The target was the UPF0102 protein A3G24_03390, from Bacteria.

Target sequence: MNRRGEAAESLAAAFLQARGLTVTERNYRCRFGEIDIVARDGATLVFVEVRRRKSDAFGGPAESITAAKRAKIIRAARHYLSRRRSAPPCRFDAVLIHGEPPRIEWIRNAFGE

Starting minibinder: MSAIEKKLRKMDDYQLYIAAAKVDQIIEGLKKSKGAGSARNKRLVRKYAKIFDMIVRILRERQ

The predicted pose of the binder on its target:
Amino acid sequence: MNRRGEAAESLAAAFLQARGLTVTERNYRCRFGEIDIVARDGATLVFVEVRRRKSDAFGGPAESITAAKRAKIIRAARHYLSRRRSAPPCRFDAVLIHGEPPRIEWIRNAFGE
Amino acid sequence: MSAIEKKLRKMDDYQLYIAAAKVDQIIEGLKKSKGAGSARNKRLVRKYAKIFDMIVRILRERQ
Repeated sequence: MNRRGEAAESLAAAFLQARGLTVTERNYRCRFGEIDIVARDGATLVFVEVRRRKSDAFGGPAESITAAKRAKIIRAARHYLSRRRSAPPCRFDAVLIHGEPPRIEWIRNAFGE
Repeated sequence: MSAIEKKLRKMDDYQLYIAAAKVDQIIEGLKKSKGAGSARNKRLVRKYAKIFDMIVRILRERQ
């Protein structure tokens, strides 16, 4: 992850924790893919994709995560869950950070119903 | 209230998020450094973690 990706992830982590989530893991990687942030929202396990957009210019609704990227995140989440004794409720969120100064957009249930 | 906390409480939410991100980057850098695990780096991590937690607390109060 480059320096801008590291800064975006740190900002997302700070934002999510200020919103009441607990970050339990960062940069989870396995052979199927990777998850930027794993967090808990009460009993719900939240897998978070962090996206950084350099411009404030219109980039469409909350830059969509490609189907291929979603599949990799879902497979990585399955692998993460296979390590646990129980499977809590889970969801997939996105945190979009855009512009200078950065603005934060949190998209709950961004994919993987 | 500490001098650090007084400074932080004067910041708006955007300034606090930026500060928290910078503190988090320092913590992550210390964890990845060649000195990771040293007593010095562990002490610095704990120091910055307290500052990070303080920023989060202030932001949560403003929710």

All structures and outcomes here were computed, and none rests on a binding measurement.

The first candidate put phenylalanine in place of Tyr17, on the binder's second helix, and predicted binding was reduced. Both rings lay against the target's Ala14, Phe15 and Ala18, and binder Gln63 even gained a hydrogen bond to the backbone of target Ala18. The tyrosine hydroxyl seemed to matter, but the contacts did not show why. The starting design remained the baseline.

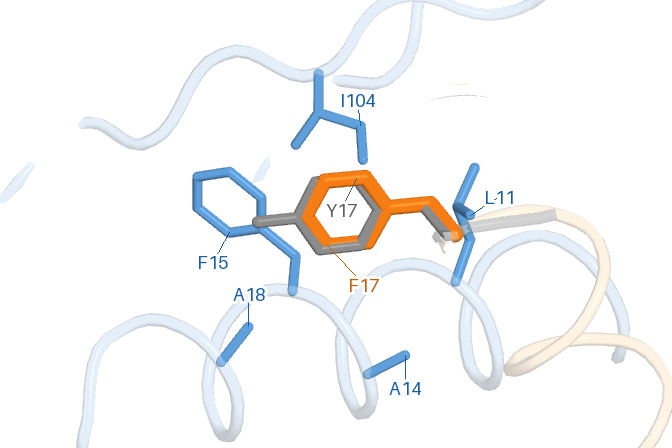
Phenylalanine (orange) in place of binder Tyr17 (gray), with target Leu11, Ala14, Phe15, Ala18 and Ile104 in blue. The close-ups each come from a single predicted structure, whose polar contacts are dashed; the text counts only contacts that most of the models share.

With leucine in place of Ala21, a turn along the same helix, the modelled interaction got much weaker. The alanine's methyl group had rested against target Ser10 and Leu11, whereas the leucine version could not be placed on the target with confidence. The two helices probably approached too closely here to admit a larger side chain.

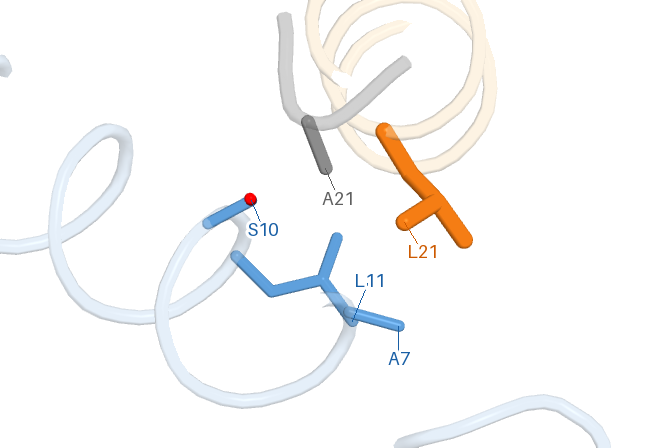
Leucine in place of binder Ala21, beside target Ala7, Ser10 and Leu11.

Arginine in place of Glu28, further along the second helix, was predicted to improve binding. The glutamate had only grazed target Arg26. The arginine lay against that residue, formed a salt bridge with target Glu9 and hydrogen-bonded to target Asn27. Its reach and its hydrogen-bond donors apparently outweighed the cost of bringing two positive charges together. This candidate became the baseline.

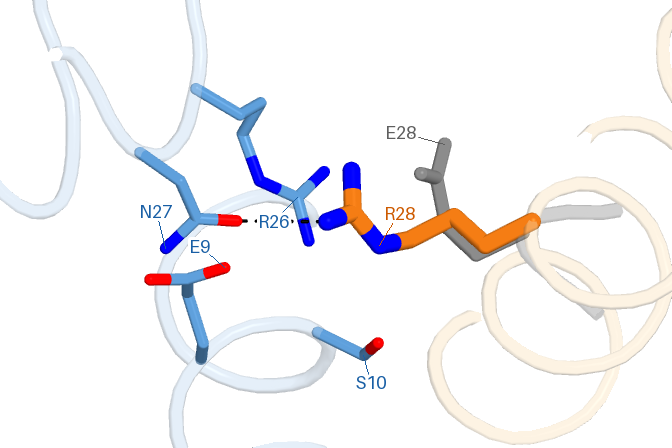
Arginine in place of binder Glu28, with target Glu9, Ser10, Arg26 and Asn27.

Tryptophan in place of the new Arg28 made the design far less likely to bind, by the model. The indole still leaned on target Arg26 and removed the pairing of like charges, but the salt bridge to target Glu9 and the hydrogen bond to target Asn27 were gone. Covering Arg26 was evidently no substitute for polar contacts, and the arginine stayed.

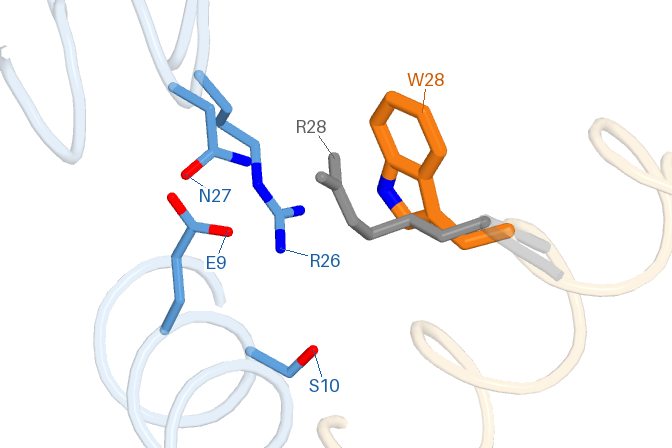
Tryptophan in place of binder Arg28, near target Glu9, Ser10, Arg26 and Asn27.

On the binder's third helix, isoleucine in place of Val56 improved predicted binding. Valine had reached only Gln17 on the target, while isoleucine also touched Ala14 and Ala18. Alanines leave a shallow, nonpolar patch on a helix, and the extra carbon probably filled the space above it. The mutation joined Arg28 in the baseline.

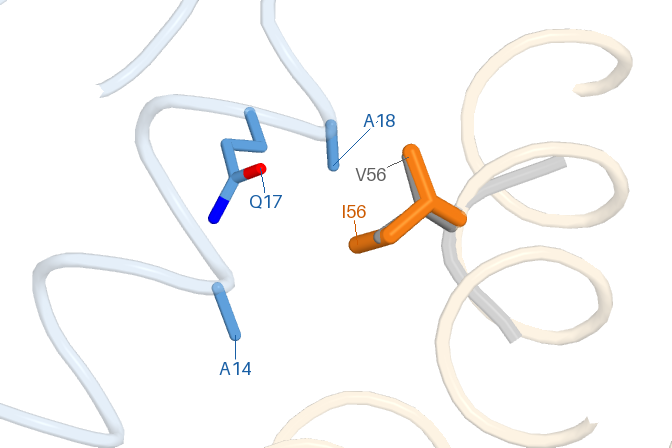
Isoleucine in place of binder Val56, with target Ala14, Gln17 and Ala18.

Glutamate in place of Asp24, on the second helix, was predicted to impair binding severely. It kept the hydrogen bond to target Ser10 and the salt bridge with target Arg26, but no longer sat snugly against the serine. Binder Arg28 also lost its packing against target Arg26 and its hydrogen bond to target Asn27. Further off, binder Tyr14 traded target Pro101 for Arg103, and binder Ile18 met target Pro102. The longer acid seemed to keep its partners only by disturbing the surrounding fit, and it was not retained.

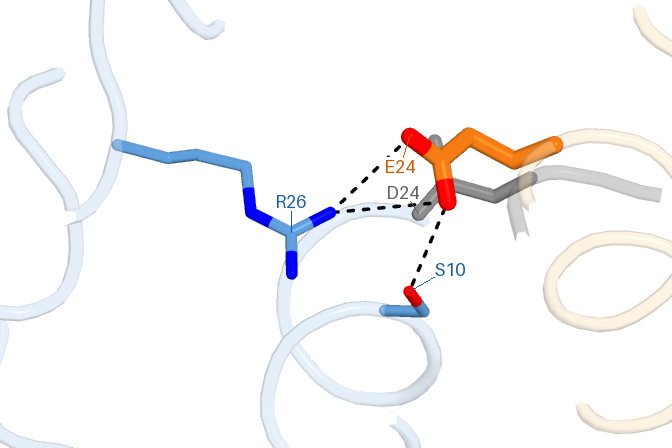
Glutamate in place of binder Asp24, beside target Ser10 and Arg26.

Tyrosine in place of Phe52, on the third helix, left predicted binding essentially unchanged. The ring stayed against target Ala14 and exchanged its packing against target Gln17 for a hydrogen bond, while binder Ile56 lost touch with target Ala18. The polar gain may have roughly offset the lost packing. The baseline kept phenylalanine.

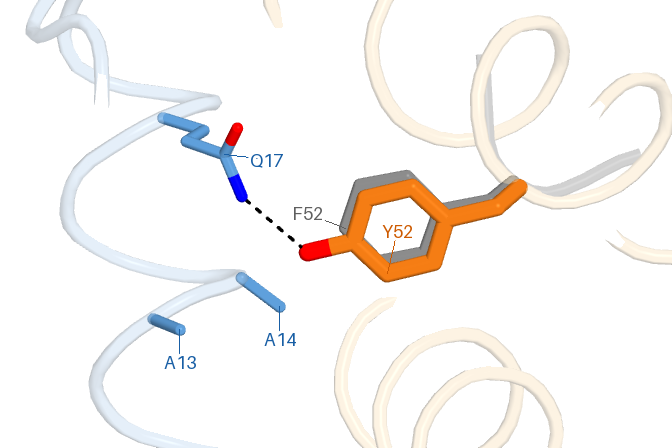
Tyrosine in place of binder Phe52, with target Ala13, Ala14 and Gln17.

With arginine in place of Lys32, on the second helix, the modelled interaction was about as strong as before. Either side chain formed a salt bridge with target Glu6, suggesting that the positive charge counted for more than the group carrying it. Lysine was retained.

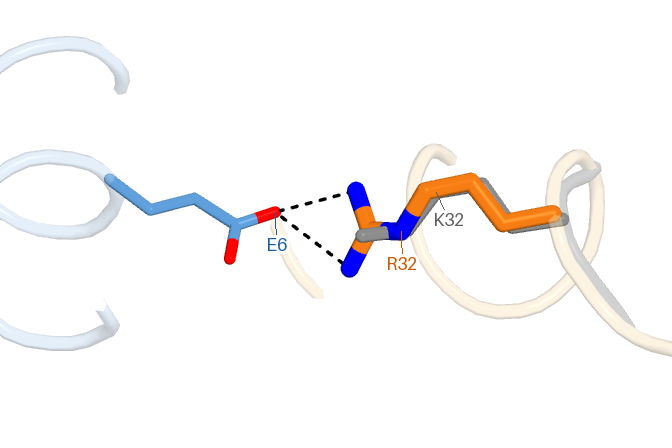
Arginine in place of binder Lys32, beside target Glu6.

The next candidate had alanine in place of Val23, also on the second helix, and was about equally likely to bind, by the model. Neither residue made lasting contact with the target, so trimming the side chain took nothing directly from the interface. The baseline stood.

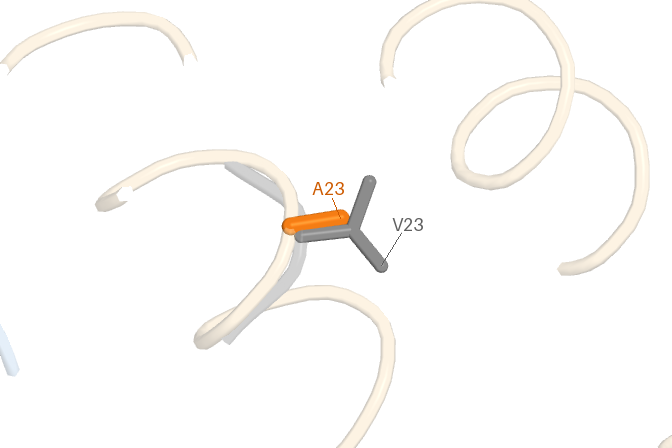
Alanine in place of binder Val23, with no target residue near enough to be shown.

Leucine in place of Ile4, on the first helix, made little difference to predicted binding. This position did not consistently engage the target before or after, and the binder presumably accommodated either of these similar hydrophobic residues. The mutation was not carried forward.

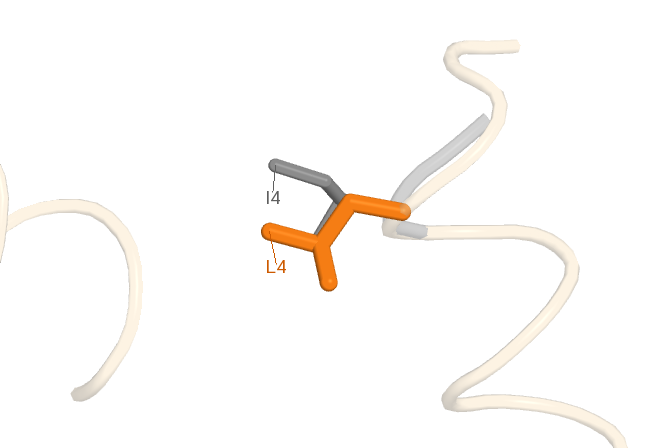
Leucine in place of binder Ile4, with no target residue close enough to appear.

When leucine stood in place of Arg60, on the third helix, predicted binding was greatly reduced. Contact with target Ala18 survived, but leucine could not reproduce the arginine's hydrogen bond to the backbone of target Gln17. A new hydrogen bond from binder Tyr14 to the backbone of target Pro102, and contact between binder Ile18 and target Leu11, did not compensate. The site appeared to favor a long side chain with a charged tip, and Arg60 stayed.

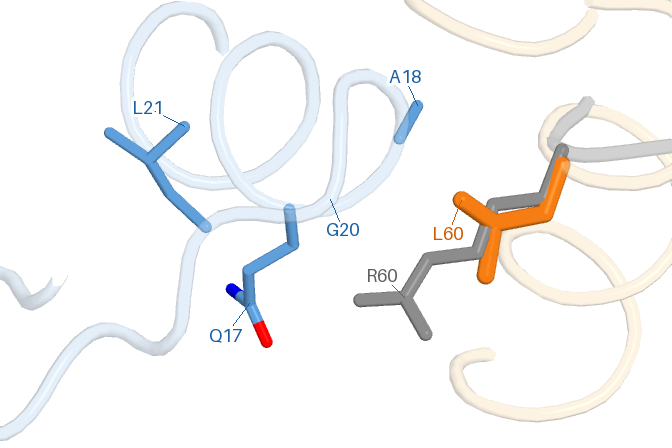
Leucine in place of binder Arg60, with target Gln17, Ala18, Gly20 and Leu21.

Tyrosine in place of Ala21 made the binder far less likely to bind, by the model. As with leucine, alanine's close fit against target Ser10 and Leu11 gave way to a complex with no reliable arrangement. That an aliphatic and an aromatic residue fared alike pointed to size as the problem.

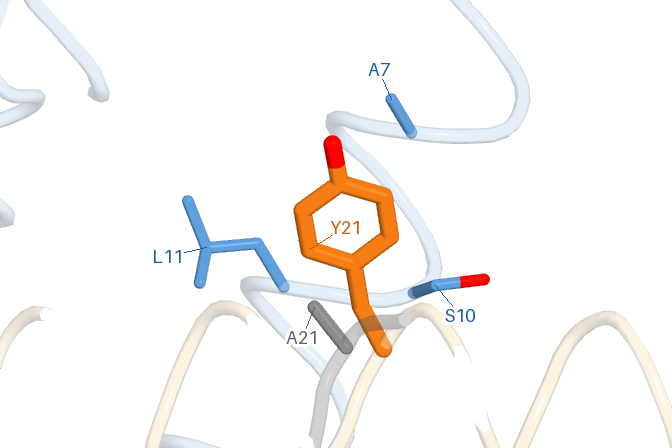
Tyrosine in place of binder Ala21, near target Ala7, Ser10 and Leu11.

Glycine in place of Arg60 weakened the modelled interaction sharply. The hydrogen bond to the backbone of target Gln17 disappeared and only a glancing contact with target Ala18 remained, although binder Ile18 picked up target Pro102. Besides removing the side chain, glycine may have loosened the end of the binder's helix.

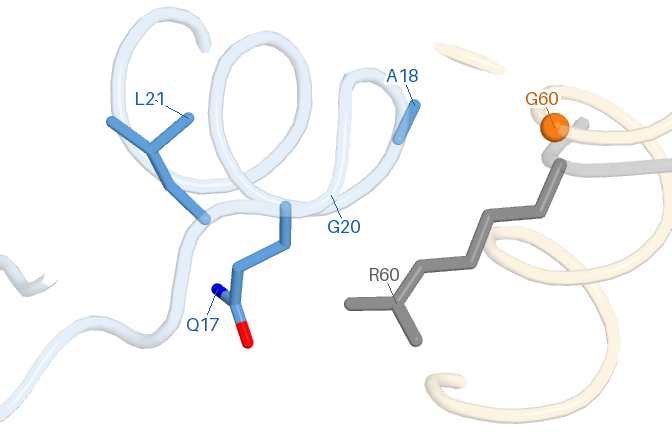
Glycine in place of binder Arg60, beside target Gln17, Ala18, Gly20 and Leu21.

Lysine in place of Ile56 was predicted to impair binding greatly. Where isoleucine had covered target Ala14, Gln17 and Ala18, lysine merely brushed Gln17. Binder Tyr17 also lost target Ala18, binder Tyr14 moved from target Pro101 and Pro102 to Arg103, and binder Ile18 touched target Pro102. A charge is costly to bury against alanines, which could explain both the local loss and the wider rearrangement.

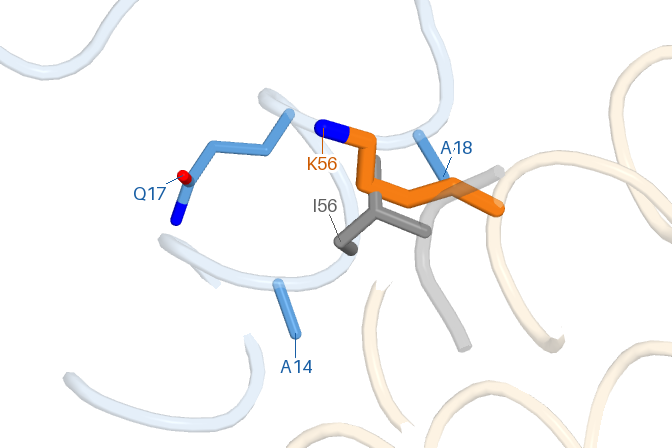
Lysine in place of binder Ile56, with target Ala14, Gln17 and Ala18.

With threonine in place of Ile56, predicted binding was reduced. Threonine still touched target Ala14 and Gln17 and added a hydrogen bond to the latter, but it did not reach target Ala18. Binder Asp53 also hydrogen-bonded to that glutamine, while binder Phe52 and Arg60 gained contact with target Ala13 and Gly20, respectively. These additions seemed to be worth less than nonpolar cover over the alanines, and isoleucine remained in the baseline.

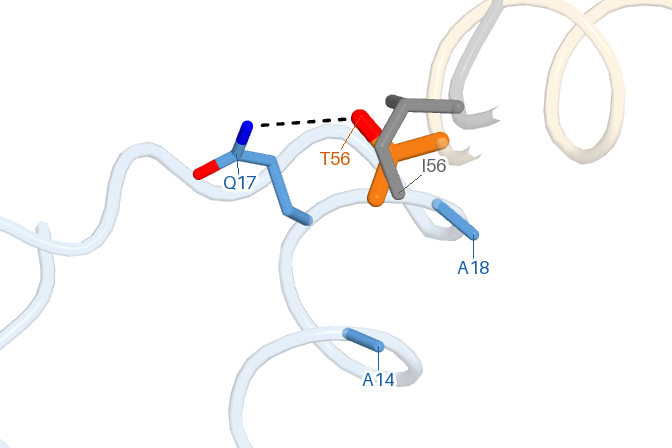
Threonine in place of binder Ile56, near target Ala14, Gln17 and Ala18.

Lysine in place of Arg60 left the modelled interaction about the same. It kept the contact with target Ala18 but lacked the hydrogen bond to the backbone of target Gln17, while binder Gln63 gained one to the backbone of target Ala18. The arginine's hydrogen bond therefore looked replaceable, and length and positive charge better explained why lysine was tolerated when leucine and glycine were not. The baseline kept arginine.

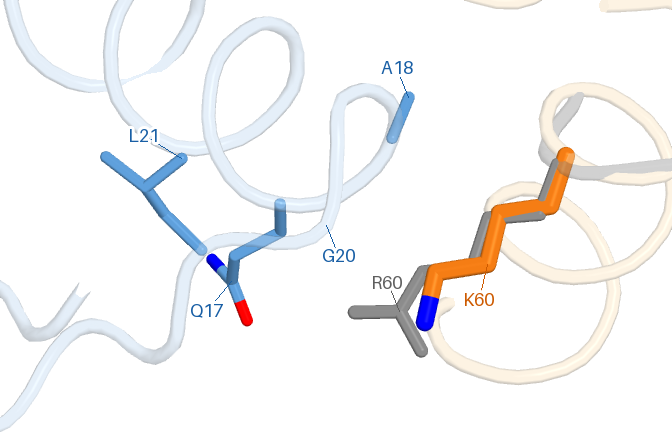
Lysine in place of binder Arg60, with target Gln17, Ala18, Gly20 and Leu21.

Tyrosine in place of Arg28 reduced predicted binding. In this baseline the arginine lay along target Arg26 and hydrogen-bonded to target Asn27, though its earlier salt bridge with target Glu9 was no longer seen. Tyrosine held no stable contact with the target. As with tryptophan, a ring seemed a poor replacement for a flexible polar side chain, but the contacts did not explain why tyrosine cost less.

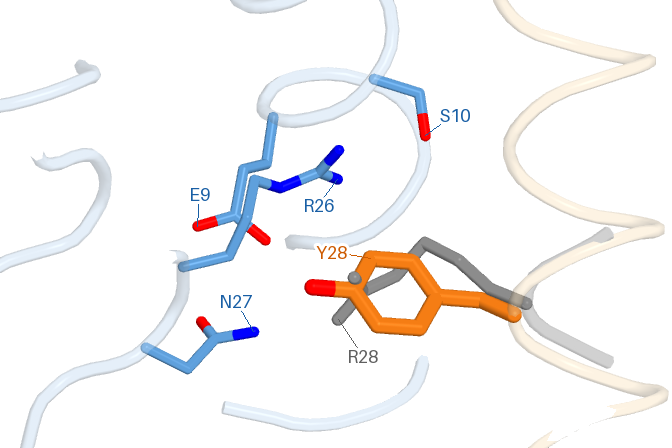
Tyrosine in place of binder Arg28, beside target Glu9, Ser10, Arg26 and Asn27.

The best design overall carried arginine in place of Glu28 and isoleucine in place of Val56. Its predicted binding was greatly improved over the start, and its interface was modelled with confidence.

Final minibinder: MSAIEKKLRKMDDYQLYIAAAKVDQIIRGLKKSKGAGSARNKRLVRKYAKIFDMIIRILRERQ

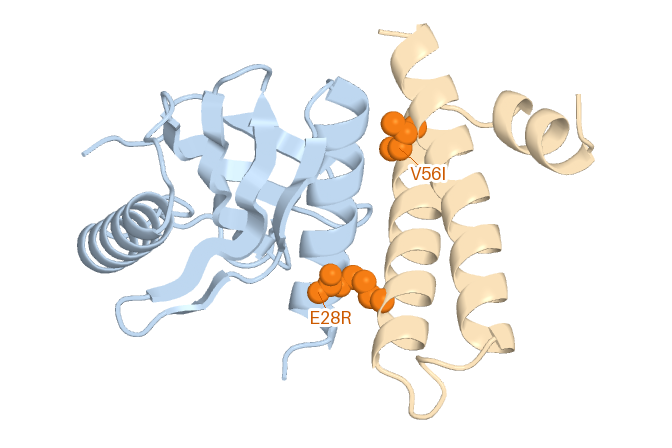
The whole final complex, with the target in pale blue, the binder in pale orange, and binder Arg28 and Ile56 as orange spheres.

The predictions favored a close, largely nonpolar fit along the target helix bearing Ser10, Leu11, Ala14, Phe15 and Ala18. On the binder, that meant a small alanine at 21, tyrosine over phenylalanine at 17, hydrophobic isoleucine at 56, and either phenylalanine or tyrosine at 52. Binder Tyr14, Gln25, Leu59 and Gln63 also touched the target in the final complex, but were never varied.

Around that patch, the model preferred binder polar residues of suitable reach: a short aspartate at 24 for target Ser10 and Arg26, arginine at 28 for target Arg26 and Asn27, and lysine or arginine both at 32, facing target Glu6, and at 60, near the end of the target helix. The binder changes it disfavored were bulk at 21, a longer acid at 24, aromatic rings at 28, polar or charged residues at 56, and shorter, uncharged residues at 60.